Editing a minibinder against pyrophosphatase PpaX

How should a helical protein cover a surface that is partly greasy, partly acidic and lined with exposed backbone? This site on pyrophosphatase PpaX from Mycoplasmatota combines all three, along a strand and its neighbouring loops and helices. Nonpolar side chains generally benefit from burial, but polar groups shielded from water need new partners. The starting design is a 94-residue minibinder that meets the site with two helices. All structures and effects on binding described here are computed predictions, and none has been measured.

Target sequence: MIKTVLFDLDGTLIQTTEIIIDTFKVTFKKYFPDLNLTETEYTNMLGQTLFTTFGYYASTKEQVDEIVQFYRAYSNDLIEQGLLAYPGAKDVLAFLKKKKITVGVVTSKMRKVAQHHLEITGLASYIDGLIGYEDVNEHKPSPEPIEKALALFNAKKTATVYVGDHENDIIAAKKAGIFTCAVTYSHRLKEMLSYQPDYVIDELNHIKDLV

Starting binder: RKPGYPYSLKALALIYRQITRHIRAAQDRGEADSELGRKLAELRRIVVEMLIGYVGNDLAAHRSAYSRFRALYAEVVALDPSAASIQAGVDKAN

Here is the predicted structure of the unmutated complex.
């Protein structure tokens, strides 16, 4: 029986992926107007640091810093205007809390940023703990972030599921020895499916069927 | 649901979850390596093919996987009639 559900944040609980892709498109048009990147090239940037992404194109570290600063200002403005949770997020988290199932977030975001996004989307009160960027030495697809979450909650691997939207989530969770769940609304669904997750869900409320 | 596809994305996701429940039940009984357990694992791999064909708009690949799914599903139900529950709720999700 599942006693712990771990979630990725962006693209899983909150609708940041579209904002991220739109911000990349605006940023590349501004700083590299002659590039004509494909949709696939933009979605391949998901899961990379901004410094890695822009480092491939910029001439200097100073230019990378300038571009990252613009990206962050632009994306933050869009986020503050209207970041939403995915449908069913609040309902399923409330259900899990009522059943005394532990809810954790494992994210590549800095903890304070992740906490703020959970607050503005109305999810923060349901989260029992958070593993952020600064909590690990190795990031997904390394199992370390998930292993840190298991330790934080004293959770059993055989009673834990990870819900994610990127193949790095599935790889990390499998390496950590926990159950894996892919969301179908991901921009990376094909990639996740190639790693054969244990579960596939088309909306977050269907997590109720797993616990 | 896309025209010409026997299952919606919602239905495929439900089928996938239902197969995993049966895989877990077989594992809990120590039957993961049984004929039933092996066929359940293969059935889920075929649903992955249907999912990929669906999201990639590859109807030919999807239909090929669907034909193999039907055949293997019948074998699984013949071995364990309770596996008919894999299809439970699928018509509604479709």
């Amino acid at each position: 029986m599942i006693k712990t559900v771990l979630f990725d944040l962006d693209g899983t609980l909150i609708q940041t992926t579209e904002i991220i892709i739109d911000t990349f498109k605006v940023t590349f048009k501004k700083y590299f107007p002659d590039l004509n990147l494909t949709e696939t090239e933009y979605t391949n940037m998901l899961g990379q640091t901004l410094f890695t992404t822009f480092g491939y194109y910029a001439s200097t570290k100073e230019q990378v810093d300038e571009i990252v600063q613009f990206y962050r200002a632009y994306s933050n403005d869009l986020i503050e205007q209207g970041l939403l949770a995915y449908p069913g997020a609040k309902d399923v988290l409330a259900f899990l809390k009522k059943k005394k199932i532990t809810v954790g977030v494992v994210t590549s975001k800095m903890r304070k940023v992740a906490q703020h996004h959970l607050e503005i989307t109305g999810l923060a009160s349901y989260i029992d703990g958070l593993i952020g960027y600064e909590d690990v030495n190795e990031h997904k697809p390394s199992p370390e972030p998930i292993e840190k979450a298991l330790a934080l909650f004293n959770a059993k691997k055989t009673a834990t599921v990870y819900v994610g939207d990127h193949e790095n989530d599935i790889i990390a969770a499998k390496k950590a020895g926990i159950f894996t769940c892919a969301v179908t609304y991901s921009h990376r669904l094909k990639e996740m499916l190639s790693y054969q997750p244990d579960y596939v869900i088309d909306e977050l409320n269907h997590i109720k069927d797993l616990v | 649901r896309k025209p010409g596809y026997p299952y919606s994305l919602k239905a495929l996701a439900l089928i996938y979850r239902q197969i995993t429940r049966h895989i877990r039940a077989a594992q809990d009984r120590g039957e993961a390596d049984s004929e039933l357990g092996r066929k359940l694992a293969e059935l889920r791999r075929i649903v992955v093919e249907m999912l990929i064909g669906y999201v990639g708009n590859d109807l030919a690949a999807h239909r090929s996987a669907y034909s193999r799914f039907r055949a293997l599903y019948a074998e699984v139900v013949a071995l364990d009639p309770s596996a008919a529950s894999i299809q439970a709720g699928v018509d509604k999700a479709n």

Each mutant is made from, and compared with, the reference, meaning the best design so far. Edits are always in the binder.

Mutant 1. The edit K10R replaces a lysine in helix 1 that rests against target D202 and forms a salt bridge with E203. The mutant outperforms the starting design in silico by a wide margin and becomes the reference. R10 lies against target H206 and hydrogen-bonds to it. Arginine's longer reach and broad, flat tip probably offer more ways to engage this polar patch while keeping the positive charge.

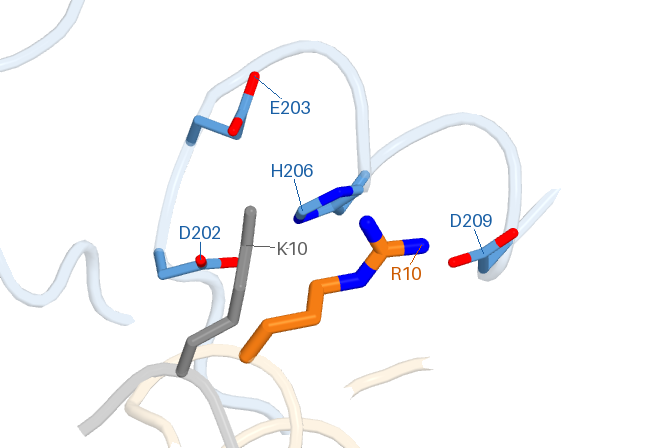
K10R is shown with the old side chain in gray, the new one in orange, and target D202, E203, H206 and D209 in blue. These views use one predicted model apiece and draw its polar contacts as dashes; the text goes by what most predictions agree on, which may be fewer bonds.

Mutant 2. A13I and R17M change two helix 1 residues, which in the reference touch target V200 and Y199, respectively. The pair is predicted to bind far worse and is discarded. No reliable pose emerges, so there are no new contacts to interpret. Isoleucine may crowd a close approach, and methionine removes a charge near an acidic surface, but their effects cannot be separated.

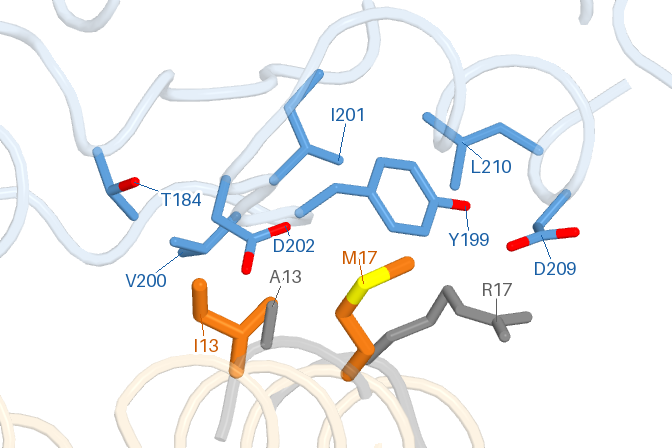
A13I and R17M are shown with target residues including Y199, V200, D202 and D209.

Mutant 3. Y16D removes a helix 1 tyrosine that hydrogen-bonds to the backbone of target P197 and covers P197, Y199 and V200. Predicted binding is about the same, and the reference stands. D16 only grazes target V200, but the binder shifts, and its R17 gains a salt bridge to target D202 and a hydrogen bond to H206. These gains may offset losing both the ring and the bond from binder T20 to the target backbone.

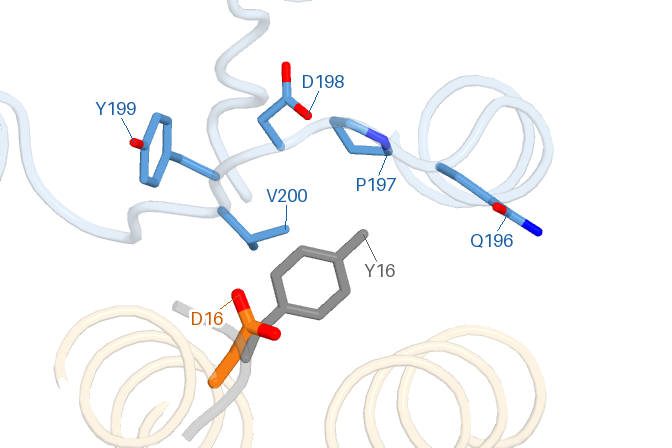
Y16D is shown beside target Q196 through V200.

Mutant 4. Y16H puts a smaller ring in place of that same tyrosine, while R45K replaces a helix 2 arginine with no steady target contact in the reference. The predicted effect is positive, and both edits are carried forward. H16 keeps the hydrogen bond to target P197 and lies against D198, Y199 and V200, whereas K45 merely brushes target Q196. Binder R17 gains a bond to the backbone of target V200, and binder T20 now touches target Y199. Helix 1 may sit better along the strand, though neither edit can be credited alone.

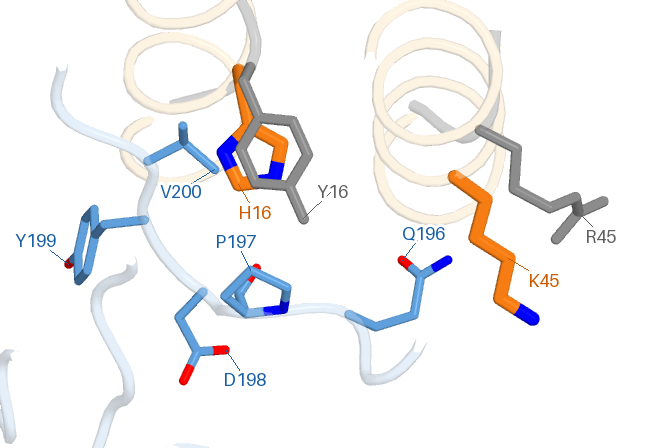
Y16H and R45K are shown with target Q196 through V200.

Mutant 5. In helix 1, T20M replaces a threonine that hydrogen-bonds to the backbone of target D198 and leans on Y199. The edit is predicted to diminish binding sharply and is dropped. The complex cannot be modelled with confidence, so contacts offer no explanation. Plausibly, methionine is too long for the space and lacks the hydroxyl needed to satisfy the target backbone.

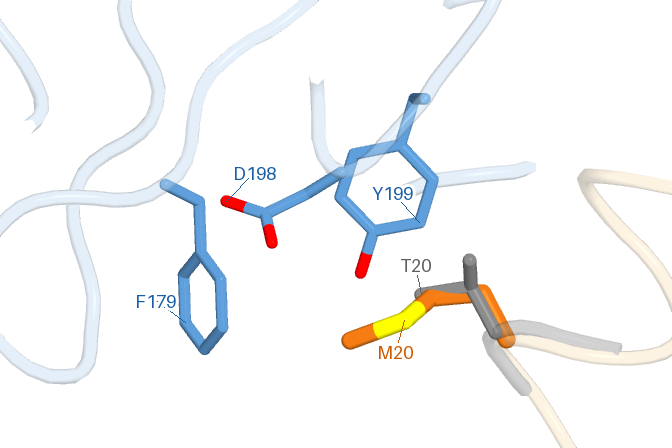
T20M is shown near target F179, D198 and Y199.

Mutant 6. R10K and H16Y restore two starting residues. In the reference, R10 now forms salt bridges with target D202 and E203, while H16 bonds to target P197 and covers D198 through V200. This mutant greatly underperforms in silico, so the reference stays. K10 touches target D202 and H206 without either salt bridge, while Y16 keeps the histidine's contacts. A salt bridge between binder R44 and target D198 also disappears. Given mutant 1, losing R10 is the likelier cause, although this pair alone cannot establish that.

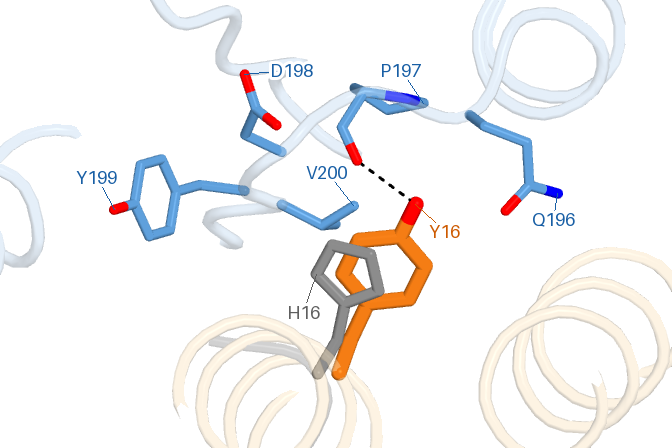
H16Y is shown with target Q196 through V200.

Mutant 7. H16F exchanges the histidine bonded to the backbone of target P197 for a ring with no polar atoms. The predicted effect is strongly negative, and H16 is retained. The binder adopts a different pose, with F16 against target L78, Q81 and G82. A purely nonpolar ring may suit the exposed backbone at the original site poorly, but the missing bond is not a full explanation, since aspartate also lacked it and was tolerated.

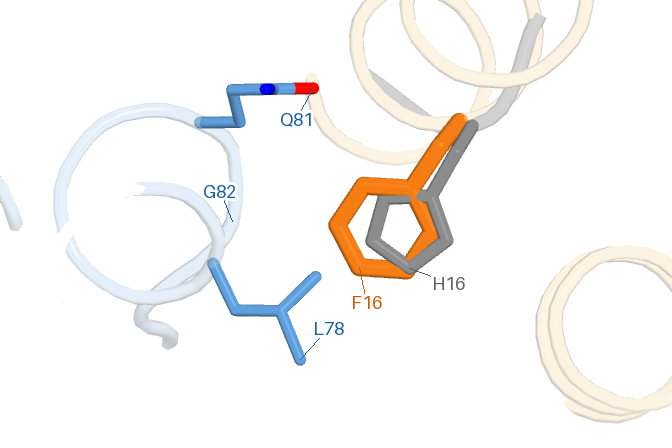
H16F is shown near target L78, Q81 and G82, with the old binder laid onto the new pose.

Mutant 8. On helix 2, V48N puts an amide in place of a valine that touches target L193 and Q196. The mutant is predicted to bind better and becomes the reference. N48 stays against target Q196 and hydrogen-bonds to the backbone of L193, although binder R17 loses its bond to target V200. The likely benefit is a partner for a backbone group that valine could not satisfy.

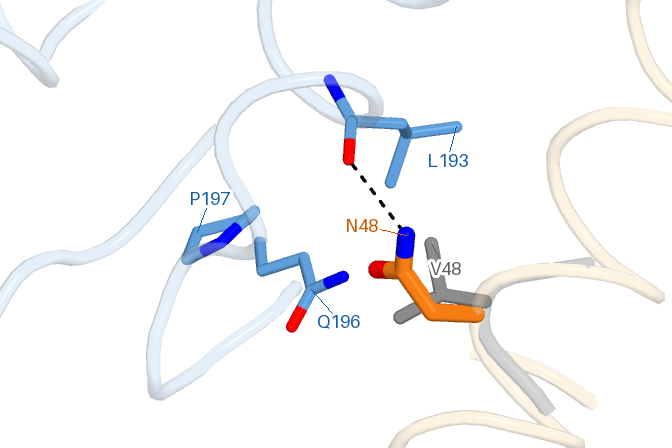
V48N is shown with target L193, Q196 and P197.

Mutant 9. K45H alters the helix 2 lysine that only skims target Q196. The predicted effect is neutral, so K45 stays. H45 hydrogen-bonds to target Q196, and binder R44 gains a bond to the backbone of target D198. These additions bring no clear gain, perhaps because they merely replace bonds to water.

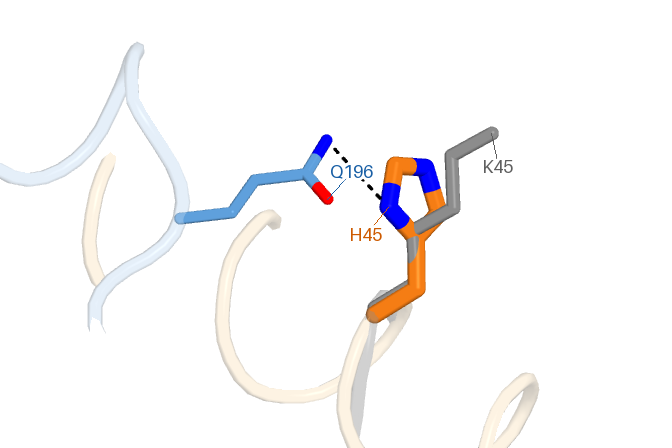
K45H is shown beside target Q196.

Mutant 10. A13R and L51F enlarge one residue on each helix, the alanine against target V200 and the leucine against target L193. Together they are predicted to diminish binding greatly, and neither is kept. R13 reaches target V200, I201 and H206 and forms a salt bridge with D202, while F51 touches V200 instead of L193. Meanwhile, binder R10 loses target D202 and binder L9 loses target T184. The new arginine may displace R10 from its partner, though the larger ring could also be responsible.

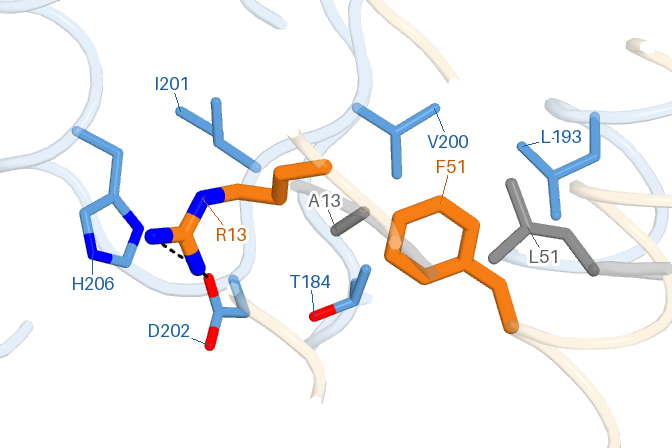
A13R and L51F are shown with target T184, L193, V200, I201, D202 and H206.

Mutant 11. R24D reverses the charge of a helix 1 arginine that lies on target F179 and hydrogen-bonds to Y199, and L51M replaces the leucine touching target L193. The mutant is predicted to bind much worse and is set aside. D24 still bonds to target Y199 but leaves F179, while M51 touches both L193 and V200. Binder R17 also loses its salt bridge to target D209. A short, negative side chain probably suits this acidic site poorly, but the methionine's share is unknown.

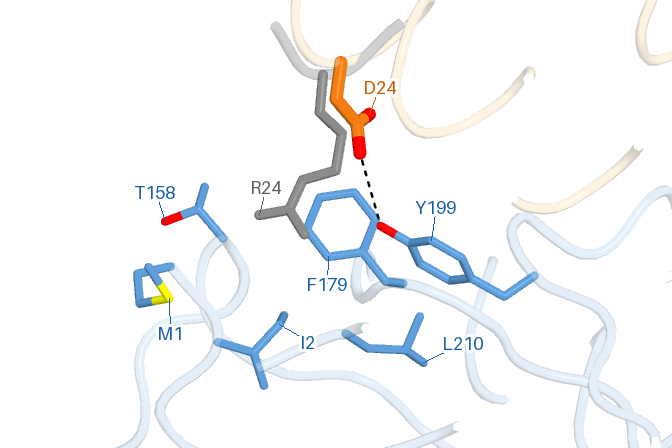
R24D is shown with target residues including F179, Y199 and L210.

Mutant 12. H16W places a double ring where histidine rests on target D198, Y199 and V200. It underperforms the reference in silico by a large margin and is not kept. Yet W16 hydrogen-bonds to the backbones of target P197 and D198 and extends to L193, while binder N48 loses touch with target Q196. The contacts do not explain so large a drop, though the bulk may disturb helix 2.

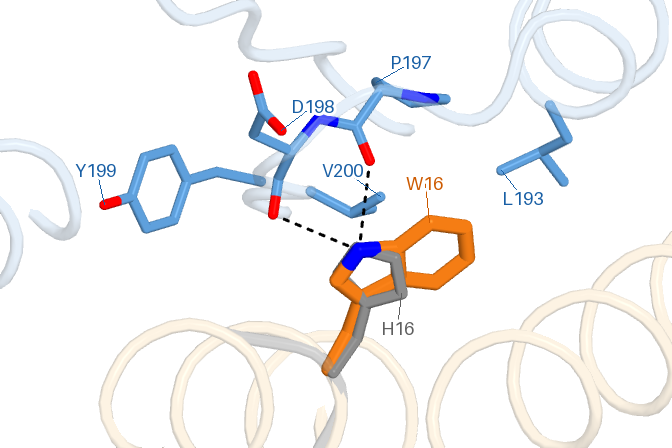
H16W is shown with target L193 and P197 through V200.

Mutant 13. H16Y, now alone, replaces the histidine over target D198, Y199 and V200. Predicted binding is essentially unchanged, and the reference keeps H16. Y16 covers the same residues and bonds to the backbone of target P197, while binder R17 trades a hydrogen bond to target H206 for one to V200. Tyrosine and histidine seem interchangeable here, which further implicates R10K in mutant 6 and cautions against crediting histidine for mutant 4.

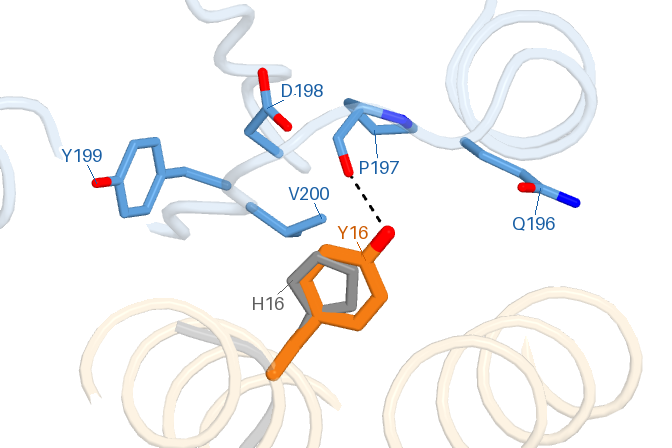
H16Y is shown alongside target Q196 through V200.

Mutant 14. R17A trims a helix 1 arginine that lies against target H206, hydrogen-bonds to it and forms a salt bridge with D209. The predicted effect is negative, so R17 remains. A17 makes only glancing contact with target Y199 and V200. The likely cost is the loss of polar interactions that require a long, charged side chain.

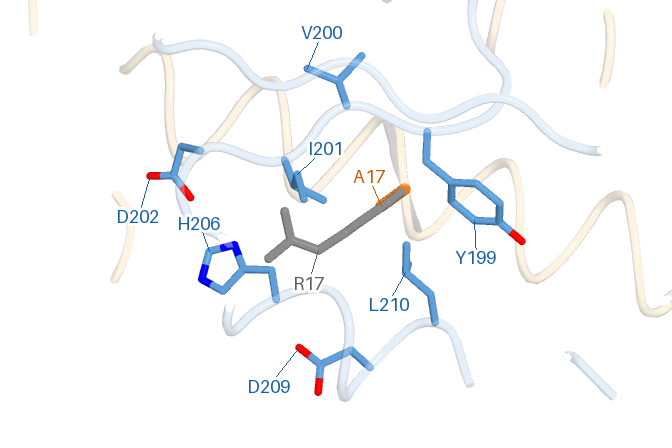
R17A is shown with target residues including Y199, V200, H206 and D209.

Mutant 15. G56A adds a methyl group to a helix 2 glycine that scarcely reaches target K190. The mutant performs about as well as the reference in silico and is not adopted. A56 now rests against target K190, but this small contact is probably too peripheral to matter.

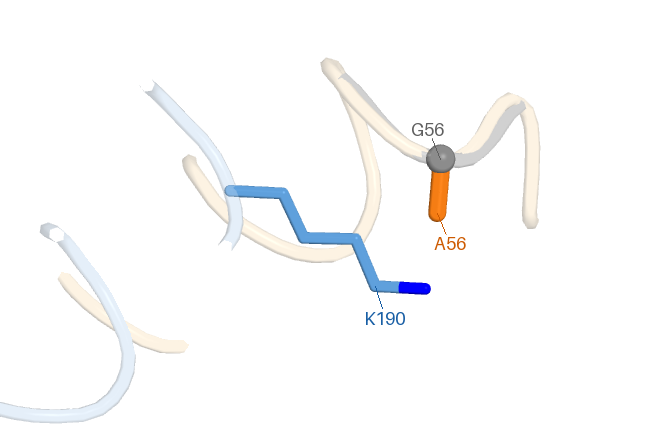
G56A is shown beside target K190.

The best design overall is mutant 8, which carries K10R, Y16H, R45K and V48N. It is predicted to bind far better than the start, and its interface is modelled with confidence.

Final binder: RKPGYPYSLRALALIHRQITRHIRAAQDRGEADSELGRKLAELRKIVNEMLIGYVGNDLAAHRSAYSRFRALYAEVVALDPSAASIQAGVDKAN

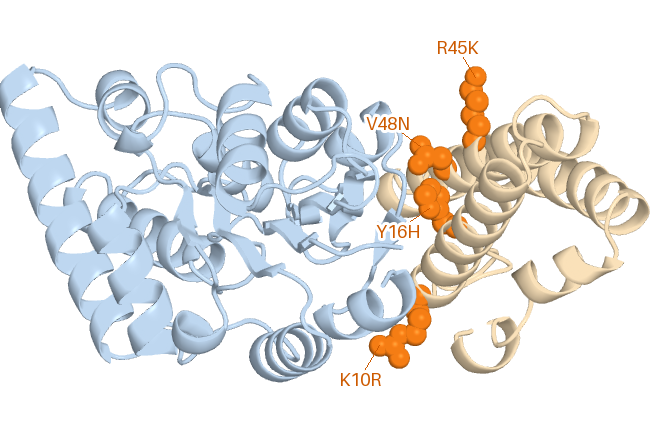
The final complex is shown with the target in pale blue, the binder in pale orange, and side chains that differ from the start as orange spheres.

Against this target, the predictions favor a binder whose first helix follows the strand and reaches outward with arginines. R10, the best-supported choice, pairs with target D202 and E203, and R17 engages target H206 and D209. R24 meets target F179 and Y199, and the small A13 fits against target V200, though both were changed only in paired edits. Position 20 favors threonine, bonded to the target backbone, over methionine. Position 16 accepts histidine or tyrosine, and tolerated aspartate with a shifted pose.

On the second helix, the predictions favor asparagine at 48 to bond with the backbone of target L193, while the nonpolar L51, I52 and V55 cover the target helix around L189 and L193. Binder positions 45 and 56 appear permissive. The changes to avoid are phenylalanine or tryptophan at 16, methionine at 20, removal of the arginines at 10 and 17 and, less certainly, bulk at 13 or a negative charge at 24.